Side-chain replacements in a minibinder against a phage gp6-like head-tail connector protein

The target is a phage gp6-like head-tail connector protein, or possibly one domain of it: MRLVTPATEEPVTVVAARRWARVDEGELDENVALCIQAAREKAEHTTGRRFITQTWAIAVKAGQRVVLHDLMPVQSVTLGGEAVDIEEGLPAEVVVPADGELRVTCGYGNAATVPAGIKMWIMQRLGYYLENRQALLHAMGSGQQLEPPRDFVDGLLDPYLIPRC

The starting design is a minibinder of 89 residues: SILQIMIELFWRLVEEIDKEPNEKIVDKRMQLAKEIFDDFKAIMEKGGPELKKDLRELIKKIEDVLPDFSKDDQKILFEVIDELEKLIQ

Computed backbone of the complex, before any changes:
């Protein structure tokens, strides 16, 4: 799977994050942005969704069934510039009509259209990452995940979960 | 659900507070909003026989700090209070 058109923003801004987490004035914006990115990536992985509009490419064969997990919510699917029928579901699926490169555009839109539950989850998680930045950097360097103790806000993602089966 | 409604209200409050141009006022209001949210979170995690009492105390705390907020912020906080009242019923 290859990224064609990346998202151009995050679901929450550095300014909003600094205010909510009461980030020290001396903390660099790039560190806050890293924590936002880490929280967003975790939420995308947990839910099987992409939050900000983006386009991915998948090499496909005629008759192939493509399950669009990690590419929800789907906005459009094309093959050779032609629309491909989308079988609705959680996740959505497509049966590919020809060999080629499938283009999947996905996301909620811009930051304003991302559900508030996702944005609040990101705001809560990034606070933990900012307080534990050295542990976060270590986990990222080793390919591990930094997990806080389970709490009330972990349920904020439940309405957005997409089963893999 | 009540959780999703409360989260929408708190996000609306964050957005409304951010409209204030004075950074010191924003910082104070955001601190109060976060304290209210954290208290709500702790009350809901605890649950139990004290739930209604704890929610009434939270409503009183919100009412005590209302003057620190703008009129537009206050409209949202009244909606928060209304939702908390439903949980008490």
């Amino acid at each position: 799977m290859r990224l064609v058109t990346p998202a151009t923003e995050e679901p929450v801004t550095v300014v909003a994050a600094r205010r909510w987490a009461r980030v020290d004035e001396g903390e660099l914006d790039e560190n806050v942005a890293l924590c936002i990115q880490a929280a967003r990536e975790k939420a995308e992985h947990t839910t099987g969704r992409r939050f900000i509009t983006q386009t991915w490419a998948i090499a496909v064969k005629a008759g192939q069934r493509v399950v669009l997990h990690d590419l929800m919510p789907v906005q459009s699917v094309t093959l050779g510039g032609e629309a491909v029928d989308i079988e609705e579901g959680l996740p959505a699926e497509v049966v590919v009509p020809a060999d080629g490169e499938l283009r999947v555009t996905c996301g909620y839109g811009n930051a304003a259209t991302v559900p508030a539950g996702i944005k609040m989850w990101i705001m809560q998680r990034l606070g933990y990452y900012l307080e534990n930045r050295q542990a976060l950097l270590h986990a990222m360097g080793s390919g591990q995940q930094l997990e806080p103790p389970r709490d009330f806000v972990d349920g904020l993602l439940d309405p957005y979960l997409i089963p893999r089966c | 659900s009540i959780l999703q409604i409360m989260i929408e209200l708190f996000w609306r409050l964050v957005e409304e507070i951010d409209k204030e141009p004075n950074e010191k006022i924003v910082d104070k209001r955001m601190q109060l909003a976060k304290e209210i949210f954290d208290d709500f979170k702790a009350i809901m995690e605890k649950g139990g026989p004290e739930l209604k009492k704890d929610l009434r105390e939270l409503i009183k705390k919100i009412e005590d700090v209302l003057p620190d907020f703008s009129k537009d912020d206050q409209k949202i906080l009244f909606e928060v209070i209304d939702e908390l009242e439903k949980l008490i019923q």

The site is mostly helical. It runs from target Arg19 and Trp20, past Ala116, Met120 and Met123, to Phe152 and Leu156, and the binder lays its first two helices across it. All structures and outcomes here come from computation, and none from experiment. Each trial makes one replacement in the best design so far, called the incumbent.

1. Is V26D beneficial, detrimental or neutral? It is predicted to be strongly detrimental. Binder Val26, in the second helix, rests against target Arg19. Aspartate might seem a natural partner for arginine, but the variant yields no reliable model of the complex, so there are no new contacts to explain the loss. The starting design remains the incumbent.

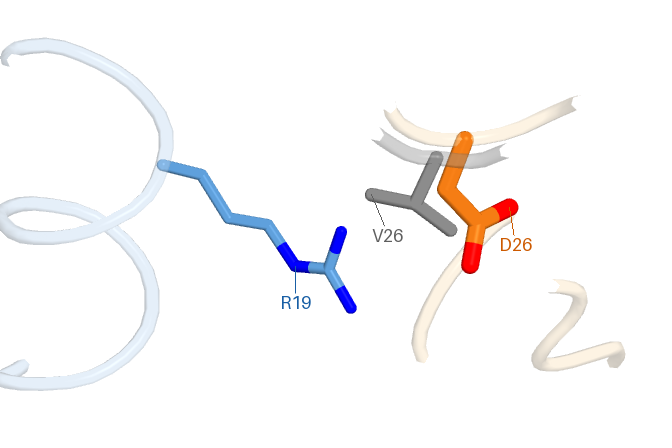
V26D is shown beside target Arg19, with the old side chain in gray, the new one in orange and the target in blue. In every panel, a dashed line is a polar contact in that particular model; only those that persist from model to model count as bonds in the text.

2. Would the V26A variant be preferred over the incumbent? Yes, it is predicted to bind far better. Alanine still touches target Arg19, and binder Gln31 gains a hydrogen bond to that arginine's backbone, although binder Leu3 loses contact with target Leu156. The smaller side chain probably lets the second helix settle closer. V26A is carried forward.

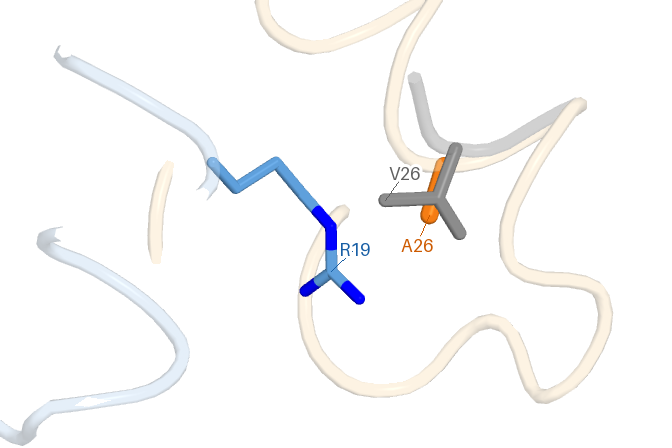
V26A is shown beside target Arg19.

3. How does the Q31H variant bind compared with the incumbent? Its predicted binding is about the same. Binder Gln31, in the second helix, lies against target Arg22 and hydrogen bonds to the backbone of target Arg19. Histidine keeps the Arg22 contact and forms its hydrogen bond there instead. The exchange appears to be even, and Gln31 stays.

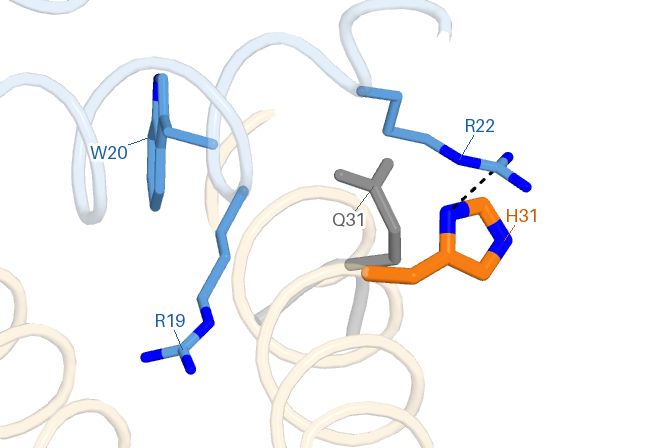
Q31H is shown with target Arg19, Trp20 and Arg22.

4. Is D18Q bad news for binding? No, predicted binding improves. Binder Asp18, in the first helix, forms a salt bridge with target Arg19. Glutamine replaces this with a hydrogen bond and also packs against target Ala16. Its extra length seems to add packing while preserving a polar link, which may outweigh the lost charge pairing. D18Q joins the incumbent.

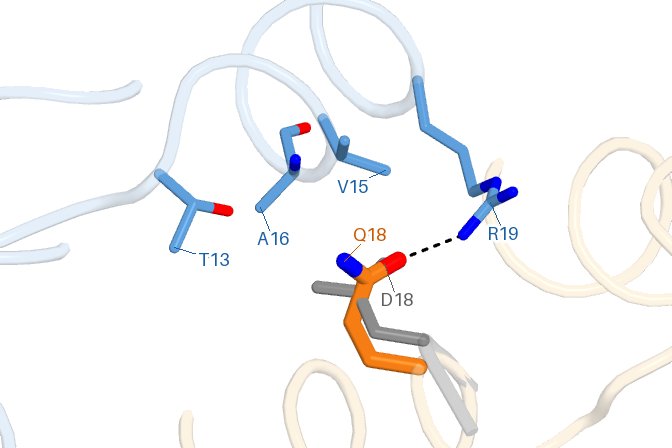
D18Q is shown with target Thr13, Val15, Ala16 and Arg19.

5. Does W11F count as beneficial, detrimental or neutral? The prediction is detrimental. Binder Trp11, in the first helix, nestles among target Val12, Ala116, Lys119, Met120 and Met123. Phenylalanine keeps these neighbours except Met123, which suggests that the smaller ring fills this largely nonpolar patch less completely. Trp11 is retained.

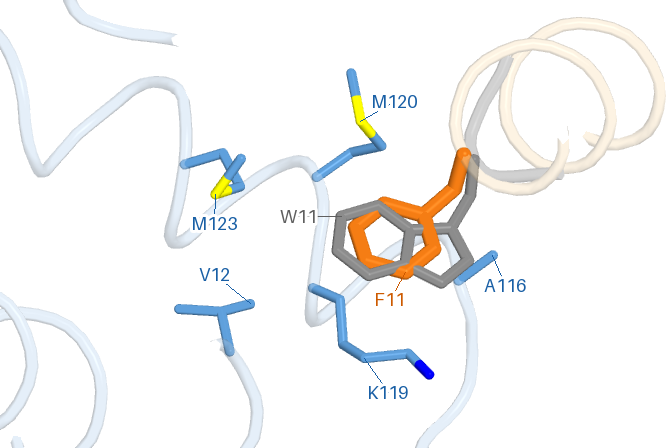
W11F is shown with target Val12, Ala116, Lys119, Met120 and Met123.

6. Would K34M be preferred for engaging the target? No, the incumbent is expected to bind better. Binder Lys34, in the second helix, lies against target Trp20, and so does methionine, leaving the difference unexplained by contacts. A positive charge near an aromatic ring can be favorable, and its loss is one possible cause. Lys34 stays.

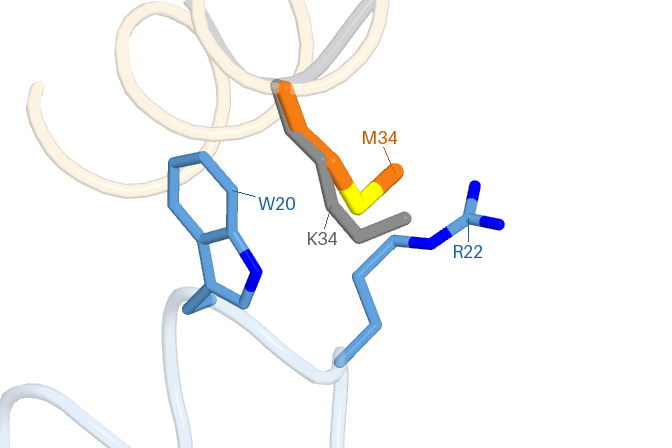
K34M is shown with target Trp20 and Arg22.

7. How does the K34H variant compare with the incumbent? It is modelled to bind about equally well. Histidine maintains the packing against target Trp20 and adds a hydrogen bond to its backbone. Taken with the methionine result, this suggests that the position suits a side chain offering a polar group as well as packing. With no clear gain, the incumbent keeps Lys34.

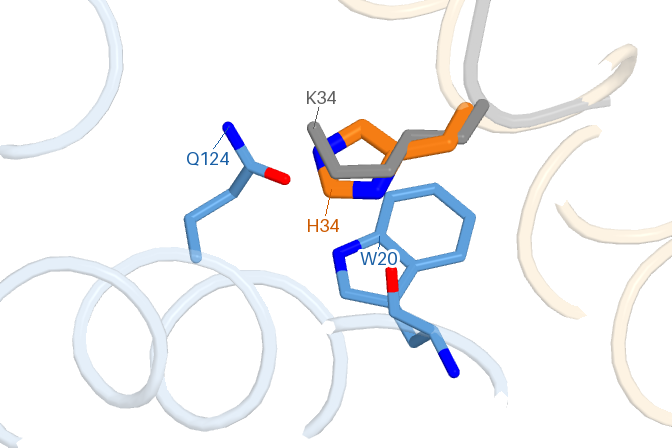
K34H is shown with target Trp20 and Gln124.

8. Does W11E hurt binding? Yes, predicted binding suffers. Glutamate forms a salt bridge with target Lys119 and still touches target Ala116 and Met120, but it gives up the tryptophan's contacts with Val12 and Met123. The charge pair apparently cannot make up for the lost nonpolar coverage. As with phenylalanine, a smaller side chain falls short, and binder Trp11 remains.

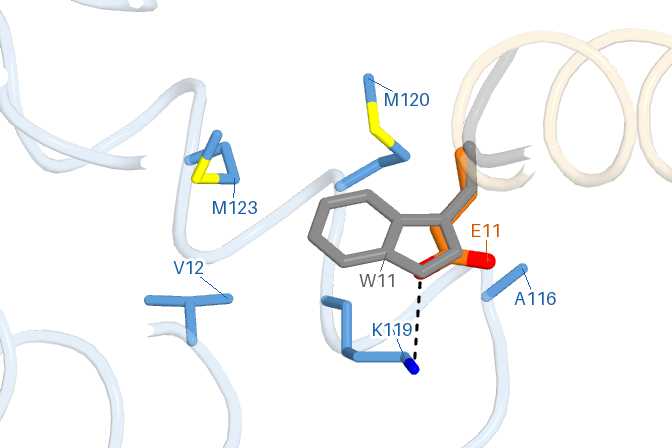
W11E is shown with target Val12, Ala116, Lys119, Met120 and Met123.

9. Which word fits Q18V: beneficial, detrimental or neutral? Detrimental, and by a wide predicted margin. Valine preserves the contact with target Ala16, but its side chain cannot hydrogen bond to target Arg19 as glutamine does. The missing polar link is a likely cause, and valine's weaker preference for helices may add to the cost. Binder Gln18 stays.

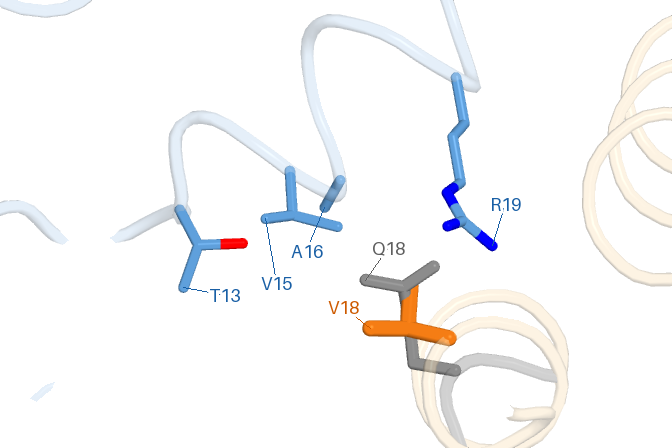
Q18V is shown with target Thr13, Val15, Ala16 and Arg19.

10. Would the A26R variant be favored over the incumbent? No, the incumbent is predicted to bind far better. Like alanine, the new arginine touches target Arg19, but it brings one positive charge close to another. Repulsion and bulk probably both count against it, and an added contact between binder Lys41 and target Asp151 does not rescue it. Binder Ala26 is kept.

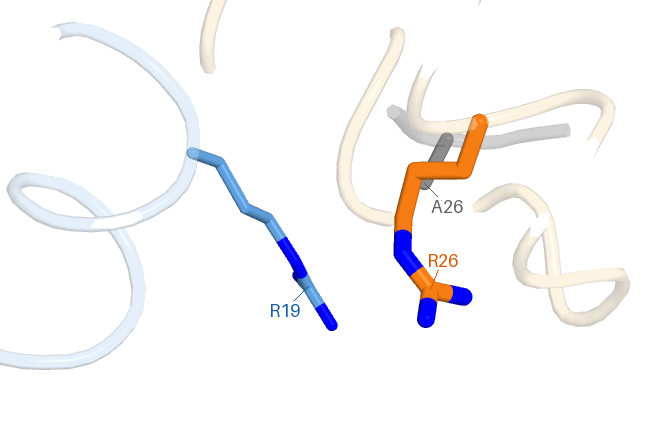
A26R is shown beside target Arg19.

11. How does the K41L variant bind relative to the incumbent? It is predicted to bind more tightly. Binder Lys41, in the second helix, pairs with target Asp151 in the starting design, but in the incumbent it only packs against target Phe152. Leucine keeps that contact and plausibly makes a better nonpolar partner for the ring. Elsewhere, binder Gln4 meets target Pro159, binder Ile7 meets target Ala116, and binder Asp38 hydrogen bonds to target Gln124. Binder Glu45 loses its hydrogen bond to the backbone of target Phe152 but also escapes the like charge of Asp151. These shifts may contribute too, and K41L is carried forward.

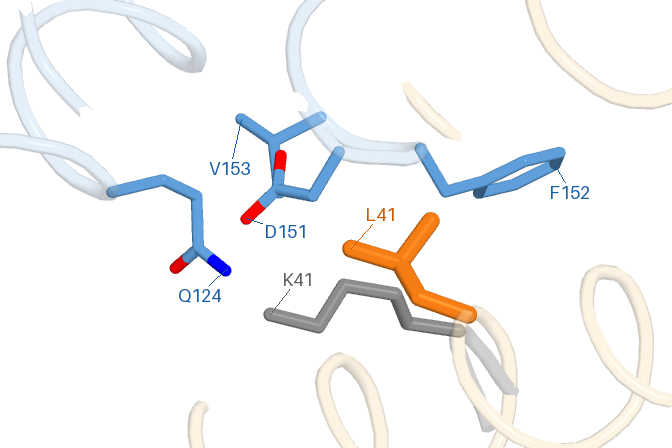
K41L is shown with target Gln124, Asp151, Phe152 and Val153.

12. Is A26L bad news for binding? Yes, computed binding falls sharply. Leucine still touches target Arg19, but that arginine loses its hydrogen bond with binder Gln18 and gains a salt bridge with binder Glu23. The added bulk seems to disturb how the arginine sits. Valine, aspartate, arginine and leucine all fare far worse than alanine, pointing to size as the shared problem. Binder Ala26 stays.

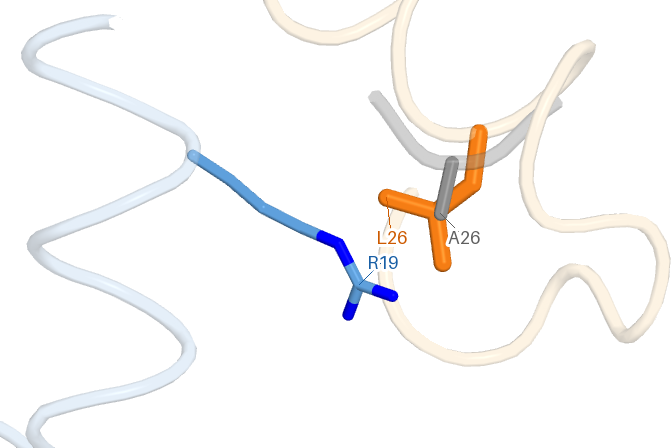
A26L is shown beside target Arg19.

13. Is the effect of M30Q beneficial, detrimental or neutral? It is computed to be highly detrimental. Binder Met30, in the second helix, packs against target Arg19 and Trp20, and glutamine does the same. Binder Gln31 gains a hydrogen bond to the backbone of target Trp20, while binder Gln4 parts from target Pro159. These changes hardly explain so large a drop, though burying a polar amide in place of methionine may be costly. The incumbent retains Met30.

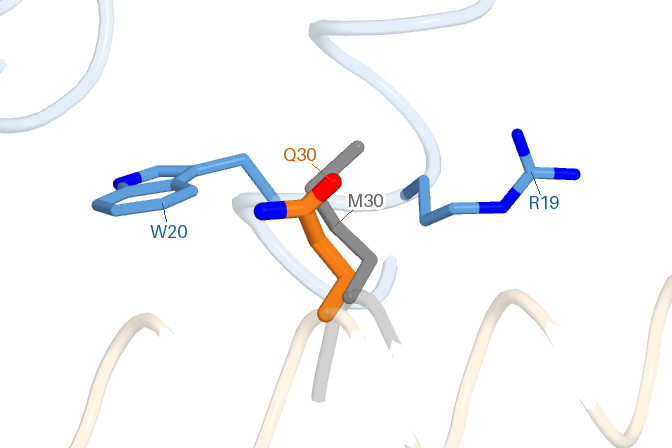
M30Q is shown with target Arg19 and Trp20.

14. Would Q18W be the better choice for engaging the target? No, its predicted binding is far weaker than the incumbent's. Tryptophan touches target Ala16 but, like valine, loses the hydrogen bond to target Arg19. Binder Trp11 also separates from target Val12, and binder Ala26 from target Arg19, suggesting that the large ring unsettles the surrounding fit. Binder Gln18 remains.

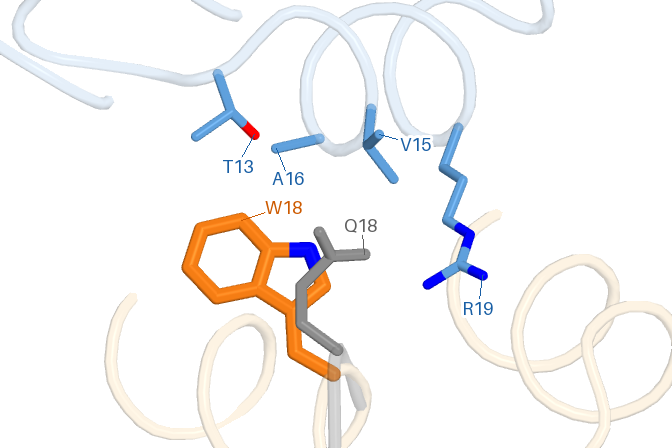
Q18W is shown with target Thr13, Val15, Ala16 and Arg19.

15. How does the I7A variant bind compared with the incumbent? It is expected to bind more tightly. Binder Ile7, in the first helix, touches target Ala116, Met120 and Leu156, whereas alanine reaches only Met120. In exchange, binder Leu3 meets target Gly155, binder Glu8 meets target Ala116, and binder Gln4 hydrogen bonds to the backbone of target Leu156. Removing bulk probably lets this end of the helix sit closer. I7A is kept.

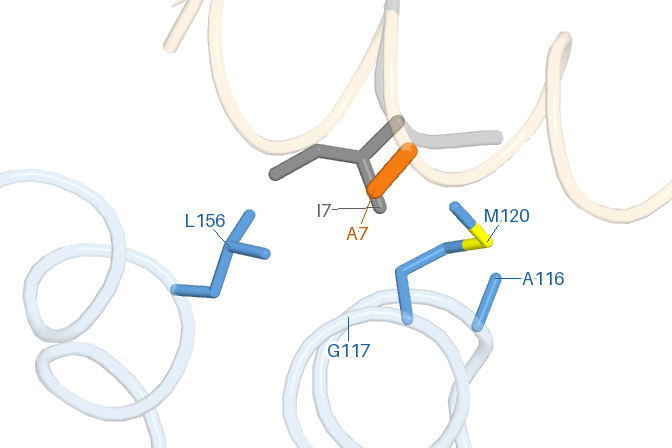
I7A is shown with target Ala116, Gly117, Met120 and Leu156.

The best design overall is I7A/D18Q/V26A/K41L, which has a confidently modelled interface and is predicted to bind far better than the start: SILQIMAELFWRLVEEIQKEPNEKIADKRMQLAKEIFDDFLAIMEKGGPELKKDLRELIKKIEDVLPDFSKDDQKILFEVIDELEKLIQ

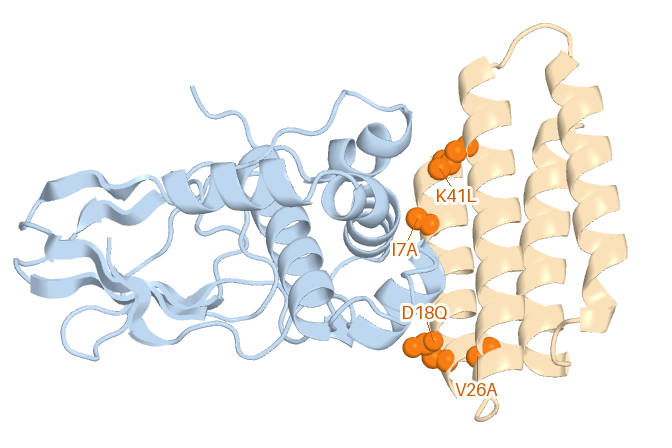
The final complex is shown with the target in pale blue, the binder in pale orange and the I7A/D18Q/V26A/K41L side chains as orange spheres.

Against this target, the predictions favor a nonpolar core. Binder Trp11 spans the patch from target Val12 to Met123, binder Met30 covers target Arg19 and Trp20, and binder Leu41 meets target Phe152 and Val153. Binder Leu3, Val14, Phe37 and Met44 also pack at the interface, though no trial varies them. Around this core, the predictions favor alanine at binder positions 7 and 26, and a glutamine at 18 that reaches both target Ala16 and Arg19. Histidine does about as well as binder Gln31 or Lys34.

The choices predicted to weaken binding are side chains larger than alanine at 26, isoleucine at 7, smaller side chains at 11, glutamine at 30, methionine at 34, and residues at 18 that abandon the polar link to target Arg19.